Mutating an antibody Fv against a DUF86 protein

The target was a DUF86 domain-containing protein from Nitrobacteraceae, possibly one domain of a longer chain. Its site was mostly helical, with a few loop residues.

Target sequence: MPGRDRHCRTARSGRCRPHPDGSCAVAVSRRSVLDWLNDIIAWGERLEGHLAGVSYEGFLNDPKTQDAAAKCAEAIGVAANELAKLDPTLEARFPELQLGLAYRARNKLSHGYYMVEQQIVWTTVTISIPQTVAAARRAKYLF

Starting Fv: VH: EVQLQESGPSLVKPSQTLSLTCSVTGDSITSNFWNWIRKFPGNKLEYMGYIFADGLTYYNPSLESRISITRDTSKNQYYLQLNSVTTEDTATYFCARAGPQLKLDYWGQGTTLTVSS VL: QAVVTQESALTTSPGETVTLTCRSSTGAVTTGHGVNWVQEKPDHLFTGLIGGKNNRLPGVPARFSGSLIGDKAALTITGAQTEDEAIYFCALRHKTQWVFGGGTKLTVL

The predicted pose of the binder on its target:
């Protein structure tokens, strides 16, 4: 969805865009690299909260925590993909971001997390995603 | 005003461990990047590593087997440890902050360390 | 491993404009490299001059400016003064660490 015209909320599509809030980037097609980094961090912190004090065995027996962790990882994967599209050079400059890996993890969670997927999900949410979140905190210093 | 001050011994024997302290005032070490940099005789600067606001570290690969950077947030200090030193580690050691936009904005005055038998 | 290259020495005169350059072996220098310029005067006196795009640190004279020229970072001193005689280092962030250039000794005669 391309950026909007220049008037913010002219009736319903102005160029004056104080903050992004619509679905298809209505008057705001312009989430910044920093906005996406902040999203990764915010979802990552929520994930950390959901997993606080949770063992692997506890995770396996708790569909509520499984769903919450999966949601956070999916949101991070979406943000990672959008970030990679917005700045295609960022991951090369900051390889620990692992944007492609985070997006592929999201795709796995969306298409089938059956059978042995729980061990992969656990590794993703306890190791891989936290690495991306920590790297996002550092990458903000580019801006 | 942010200020950094290095402290530690001026002389260490080969094979021993170098330990330095950076004391920080005017900023919290729980924000920004906190770096160690050394300058060799002959004007070469070497970046050694950092500890970031969240406590995670990065080390120059050439030093990775010997270096450790730690901190004490209650004292607002961070530390350099370099194991198994040789005379090639003789240098002036600096602590420095990297803030937003990765500016190496505040530097300590440096402390000269000689490795000699 | 990235190599950052600077002129080893430059000579200028008071009032002249001089430009120091900083090149990376890995390609064009961009704002994502967090370009830093620092000045060293006798007795290990390091002073940050410029970081990021062209952000002078507090107290740095306006005659110092940073830019990107072609594939290189540049430090320009407009109207050099005798006290500007020093060694100037650039630092680029490559991947996760700062890589320093070899330094340029600026002589002001």
């Amino acid at each position: 969805m391309p950026g909007r015209d220049r008037h913010c909320r002219t009736a319903r599509s102005g160029r004056c865009r104080p903050h992004p809030d619509g679905s298809c980037a209505v008057a705001v097609s312009r989430r910044s690299v920093l906005d996406w980094l902040n999203d990764i961090i915010a979802w990552g912190e929520r994930l950390e909260g959901h997993l606080a004090g949770v063992s692997y065995e506890g995770f396996l027996n708790d569909p509520k925590t499984q769903d919450a962790a999966a949601k956070c990882a999916e949101a991070i994967g979406v943000a990672a993909n959008e970030l990679a599209k917005l700045d295609p050079t960022l991951e090369a400059r900051f390889p620990e971001l692992q944007l492609g890996l985070a997006y592929r993890a999201r795709n796995k969670l969306s298409h089938g997390y059956y059978m042995v997927e729980q061990q992969i999900v656990w590794t993703t949410v306890t190791i891989s995603i936290p690495q991306t979140v920590a790297a996002a905190r550092r990458a903000k210093y580019l801006f | 005003e942010v200020q950094l001050q290095e402290s530690g011994p001026s002389l260490v024997k080969p094979s021993q461990t170098l330990s330095l302290t950076c004391s920080v005032t005017g900023d919290s070490i729980t924000s920004n990047f906190w770096n160690w940099i050394r300058k060799f005789p002959g004007n070469k600067l070497e970046y050694m590593g950092y500890i970031f606001a969240d406590g995670l570290t990065y080390y120059n690969p050439s030093l990775e087997s010997r270096i450790s950077i730690t901190r004490d947030t209650s004292k607002n200090q961070y530390y350099l440890q370099l194991n198994s030193v040789t005379t090639e580690d003789t240098a002036t050691y600096f602590c420095a902050r990297a803030g937003p936009q990765l500016k190496l904005d505040y530097w300590g005055q440096g402390t000269t360390l000689t490795v000699s038998s | 491993q990235a190599v950052v290259t600077q002129e080893s020495a430059l000579t200028t005169s008071p009032g002249e404009t001089v430009t120091l350059t900083c090149r990376s072996s890995t390609g064009a220098v961009t704002t994502g490299h967090g370009v830093n310029w620092v000045q060293e005067k006798p007795d290990h006196l390091f002073t940050g001059l410029i970081g990021g795009k062209n952000n002078r640190l507090p107290g740095v004279p306006a005659r110092f400016s940073g830019s990107l020229i072609g594939d290189k970072a540049a430090l320009t001193i407009t109207g050099a003064q005798t006290e500007d005689e020093a060694i100037y280092f650039c630092a680029l962030r490559h991947k996760t660490q700062w890589v320093f250039g070899g330094g340029t000794k600026l002589t002001v005669l």

The site comprised two stretches, T89 to E96 and A134 to F143. Numbering runs sequentially along each chain, without an antibody scheme. Binder residues are labelled heavy or light, and unlabelled residues are the target's. All structures and outcomes here came from modelling and, though plausible, have not been checked by experiment. Each variant was built on and compared with the incumbent, the best design so far, beginning with the starting Fv.

1. The first variant combined heavy F33→I, heavy Y50→D, heavy P100→W and light T96→I, and came out far behind in the prediction. Heavy F33 had packed against R138 and Y141, and heavy Y50 against R138, while heavy P100 and light T96 only grazed Y141 and E96, respectively. The variant could not be placed reliably. Losing aromatic rings beside R138 may have hurt, but no mutation could be singled out.

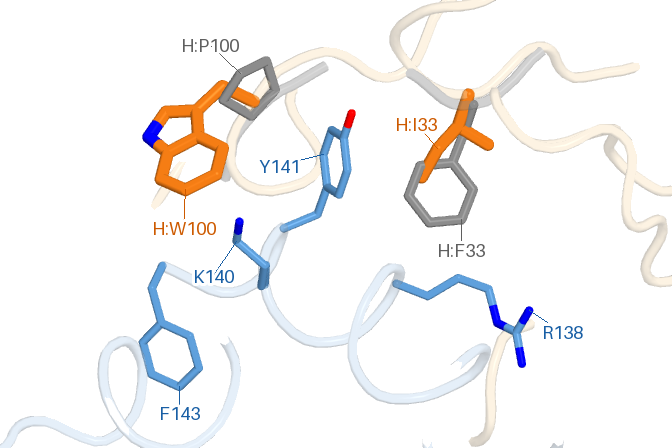
Heavy P100→W and heavy F33→I overlaid on the earlier pose near R138, K140, Y141 and F143, with old side chains gray, new ones orange and target residues blue. Dashes in these pictures mark polar contacts in a single prediction; some don't hold up in repeat predictions, and the text doesn't count them.

2. With heavy L102→V, predicted binding was much weaker. This CDR-H3 leucine had packed against Y141 and L142 and made a backbone-to-backbone hydrogen bond with Y141. No trustworthy pose emerged with valine, which is also hydrophobic but shorter and branched nearer the backbone. The position therefore seemed to need a particular shape.

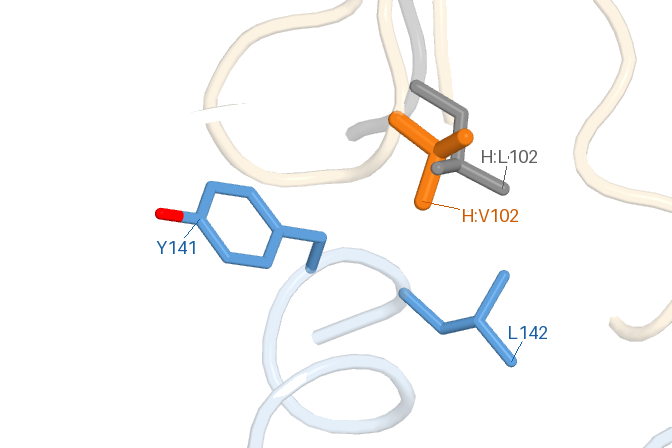
Heavy L102→V beside Y141 and L142.

3. Light T96→K made the modelled interface deteriorate. Where threonine had brushed E96, lysine packed against it and formed a salt bridge. Elsewhere, heavy L56 gained packing on R138, but heavy Y50 lost its own, and heavy F52 lost R137. An exposed salt bridge often yields little, because both charges must give up water, which may be why this one did not pay.

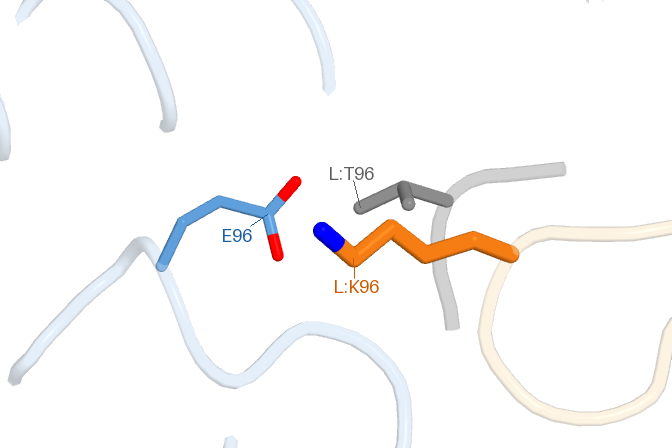
Light T96→K beside E96.

4. Heavy N32→S came out behind in the prediction. This CDR-H1 asparagine had hydrogen-bonded to Y141 through both backbone and side chain. Serine can also hydrogen-bond but has less reach and may have suited Y141 less well, though the pose was too uncertain to tell.

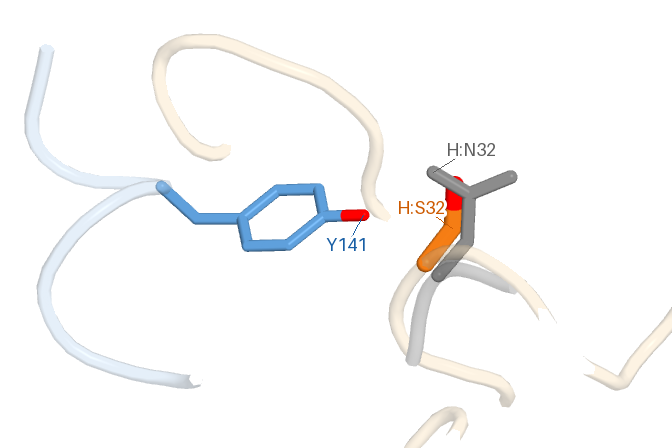
Heavy N32→S beside Y141.

5. For heavy Q101→I, predicted binding was weaker. Isoleucine kept the glutamine's backbone-to-backbone hydrogen bond with Y141 and added packing against F143. The contacts did not explain the setback, and a new hydrophobic contact was evidently no guarantee of progress.

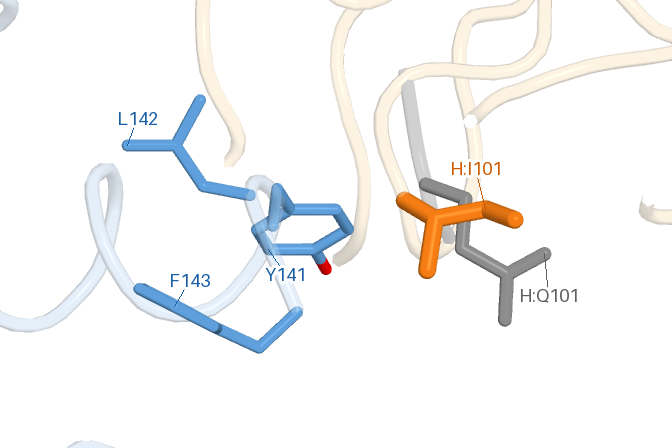
Heavy Q101→I with Y141, L142 and F143.

6. Heavy S31→L, heavy N32→Y, light R93→V and light K95→E came together, and the modelled interface deteriorated sharply. Previously, heavy N32 had hydrogen-bonded to Y141 and light R93 had packed against F94, while heavy S31 skimmed Y141 and light K95 skimmed the target's R93. No dependable pose remained. Replacing heavy N32 again was one possible cause among several.

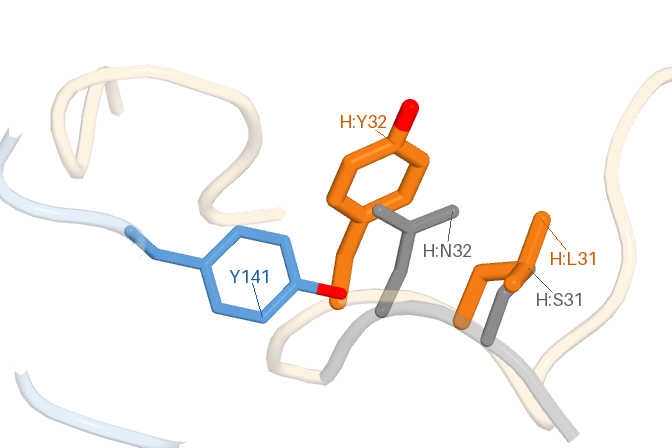
Heavy N32→Y and heavy S31→L near Y141.

7. A variant carrying heavy F33→G, heavy G99→E, heavy P100→F and heavy L102→F fell far behind in the prediction. All four original residues had lain by Y141, with heavy F33 and heavy L102 packing against it and the others in marginal contact. Removing one ring while enlarging three CDR-H3 residues probably distorted the space for that tyrosine, although the variant's placement was unreliable.

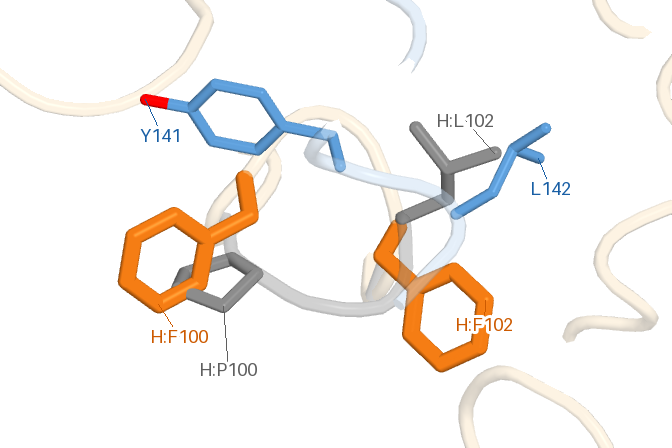
Heavy L102→F and heavy P100→F overlaid on the earlier pose near Y141 and L142.

8. Pairing heavy F33→L with heavy L102→Y left predicted binding much weaker. The original residues had both packed on Y141, with heavy F33 also meeting R138 and heavy L102 meeting L142. Moving the aromatic ring from one position to the other gave no credible pose, suggesting that their shapes were not interchangeable. Either mutation could have been responsible.

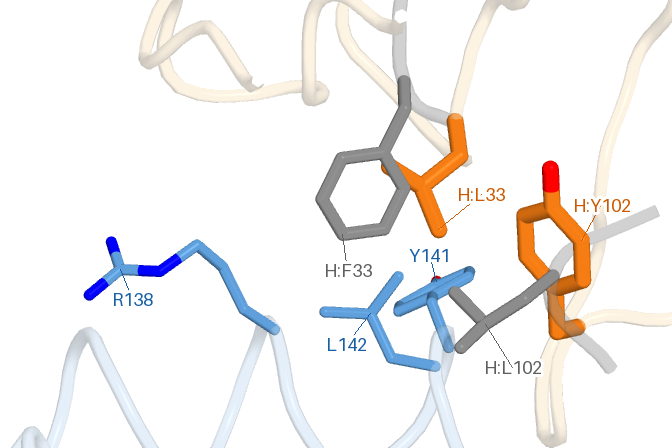
Heavy L102→Y and heavy F33→L with R138, Y141 and L142.

9. The modelled interface deteriorated greatly with heavy G99→Y. Glycine had made only glancing contact with Y141, yet its replacement left the complex without a reliable arrangement. Glycine takes little room and permits unusual backbone angles, and CDR-H3 may have needed either property.

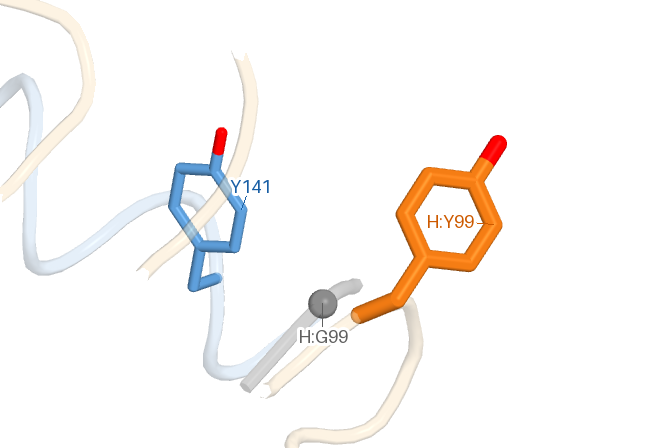
Heavy G99→Y overlaid on the earlier pose beside Y141.

10. Heavy L102→E finished far behind in the prediction, without a convincing pose. It put a charge where leucine had packed against Y141 and L142, and such burial is usually costly. Since nonpolar valine had also fared badly, leucine's shape probably mattered along with its hydrophobicity.

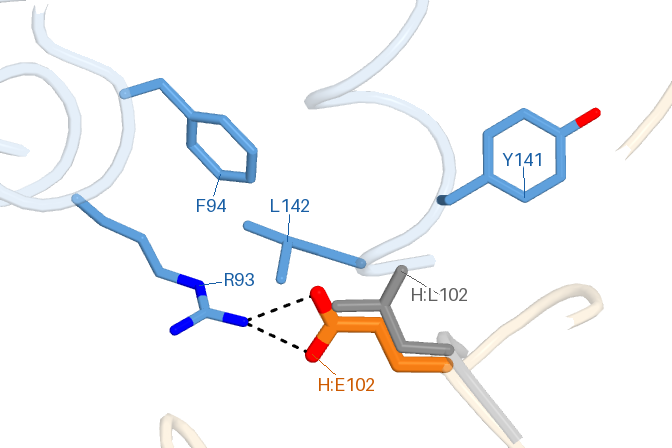
Heavy L102→E with target residues R93, F94, Y141 and L142.

11. Predicted binding was much weaker after heavy F52→N. This CDR-H2 ring had packed against R137, R138 and Y141, offering a broad face suited to both arginine and tyrosine. Small, polar asparagine presumably could not replace that surface, and the resulting pose was doubtful.

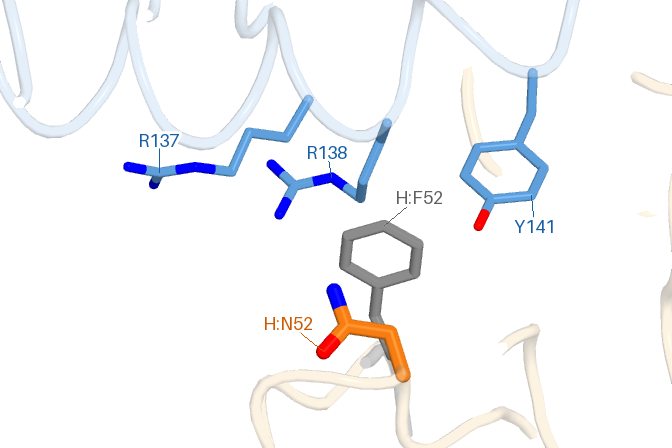
Heavy F52→N overlaid on the earlier pose near R137, R138 and Y141.

12. With light G32→I, the modelled interface improved, and this variant became the incumbent. The CDR-L1 glycine had scarcely reached the target's R93, whereas isoleucine packed against it. Heavy N32 also gained packing on Y141, while heavy L102 lost its packing on L142. Arginine has a nonpolar stem, and covering it likely contributed to the gain.

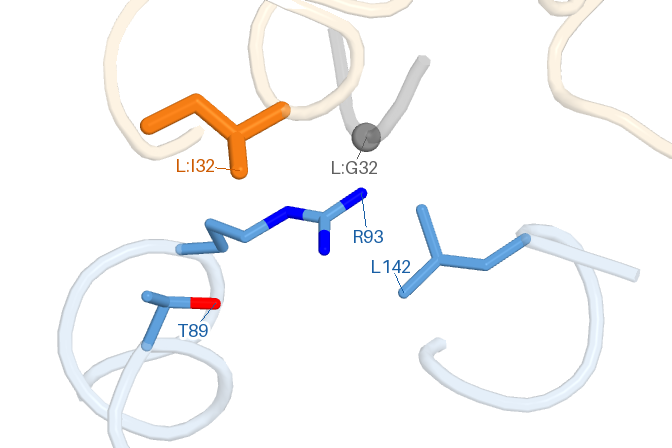
Light G32→I with target residues T89, R93 and L142.

13. Heavy L56→F together with light Q97→H came out far ahead in the prediction, and both were carried forward. Leucine had only grazed A134 and R138, but phenylalanine packed against E96 and R138, bridging the site's two stretches. Light position 97 had no persistent target contact before or after, so the ring was the likelier contributor, though it was never tested alone. Heavy Y50 lost packing on R138 and heavy F52 on R137, as in variant 3, so those contacts appeared dispensable.

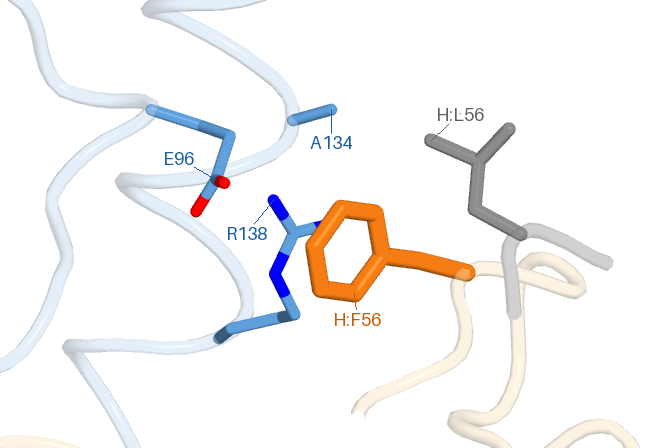
Heavy L56→F with E96, A134 and R138.

14. Light R93→L left predicted binding essentially unchanged, and the incumbent stayed. The arginine had packed against F94, whereas leucine made no lasting contact. Meanwhile, light I32 gained a backbone hydrogen bond to the target's R93. Either the F94 contact was worth little or the new bond offset its loss.

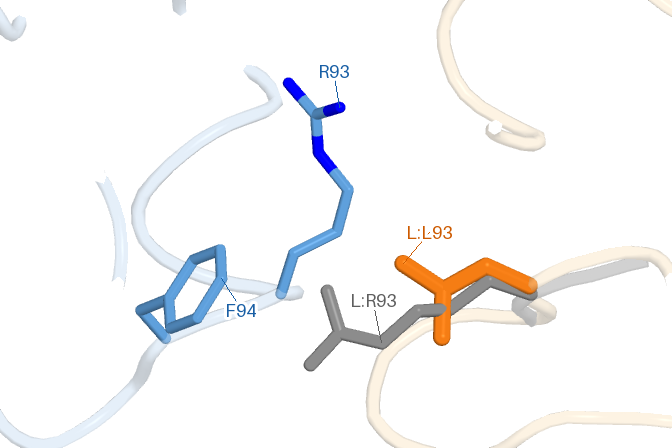
Light R93→L with the target's R93 and F94.

15. Under heavy F52→V plus light R93→M, the modelled interface deteriorated severely, and the pose became unreliable. Heavy F52 had packed on R138 and Y141, and light R93 on F94. Because light R93 had just tolerated replacement and heavy F52 earlier had not, losing the ring was the more probable cause.

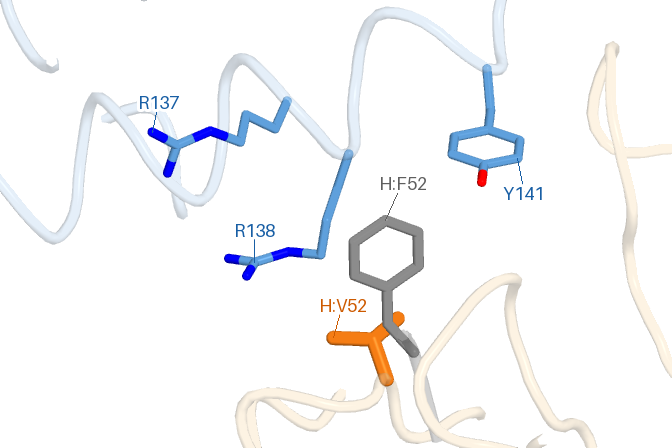
Heavy F52→V near R137, R138 and Y141.

16. Heavy Y50→R fell behind in the prediction. By then the tyrosine only brushed R138, and arginine held no consistent target contact. So small a contact change explained little, though a positive charge near R138 may have been unfavorable, or the tyrosine may have supported neighboring binder residues.

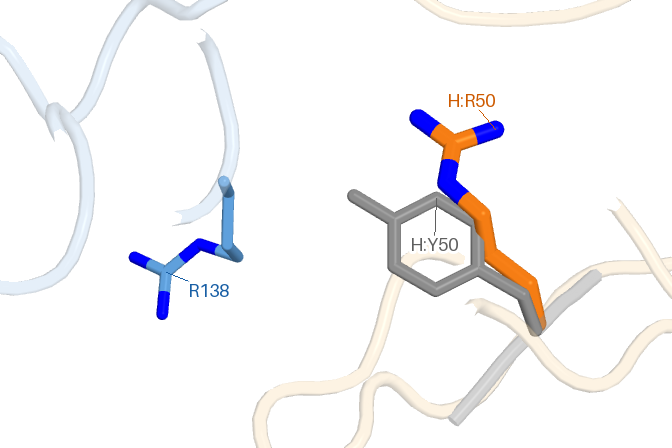
Heavy Y50→R near R138.

17. With heavy A98→S, heavy P100→M, light G34→L and light V35→A, predicted binding was stronger, and all four were kept. Heavy P100 had packed on Y141, whereas methionine only skimmed Y141 and F143. Light L34 just reached L142, with which glycine had no stable contact, and the other two positions had no regular target contact before or after. Heavy N32 lost its side-chain hydrogen bond to Y141, and heavy Q101 lost a bond to the F143 backbone. These contacts did not account for the gain, and no mutation could be credited individually.

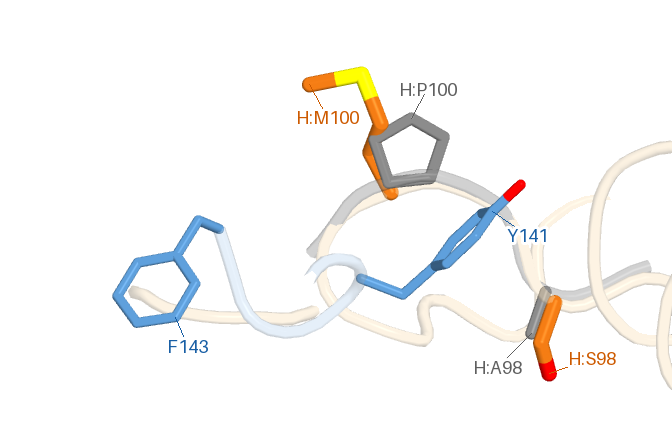
Heavy P100→M and heavy A98→S with Y141 and F143.

Variant 17 was the best design overall, far ahead of the start in the prediction and with a confidently modelled interface. It carried heavy L56→F, A98→S and P100→M, and light G32→I, G34→L, V35→A and Q97→H.

Final Fv: VH: EVQLQESGPSLVKPSQTLSLTCSVTGDSITSNFWNWIRKFPGNKLEYMGYIFADGFTYYNPSLESRISITRDTSKNQYYLQLNSVTTEDTATYFCARSGMQLKLDYWGQGTTLTVSS VL: QAVVTQESALTTSPGETVTLTCRSSTGAVTTIHLANWVQEKPDHLFTGLIGGKNNRLPGVPARFSGSLIGDKAALTITGAQTEDEAIYFCALRHKTHWVFGGGTKLTVL

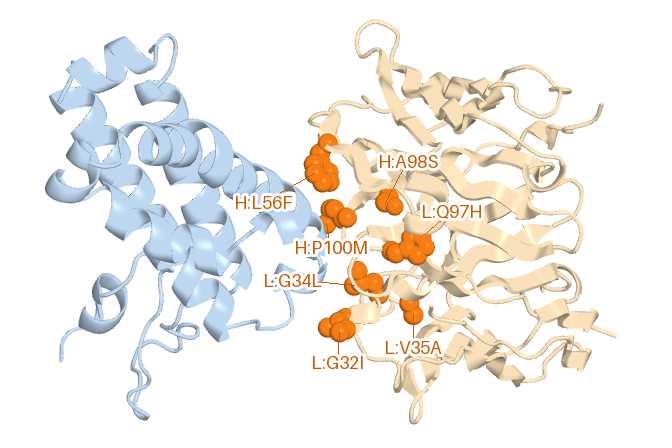
The whole final complex, with the target pale blue, the binder pale orange and side chains that differ from the start as orange spheres.

The predictions favored a binder built around Y141, with backbone hydrogen bonds from heavy N32, heavy Q101 and heavy L102, and aromatic rings at heavy F33 and heavy F52 packing on both Y141 and R138. Asparagine, glutamine and leucine each outperformed the replacements tried, although changes to heavy F33 were never isolated. Around that core, they favored a branched hydrophobe at light 32 against the target's R93 and, probably, an aromatic at heavy 56 spanning E96 and R138. At the edges, light K95 packed on A92, light T96 on P95 and heavy Q101 on F143.

The predictions disfavored shortening or charging heavy L102, removing the ring of heavy F52, and putting bulk at heavy G99. They also went against arginine at heavy 50 and lysine at light 96, despite the latter's salt bridge. What they favored was preserving the close fit around Y141 while adding nonpolar packing against the target's R93 and R138.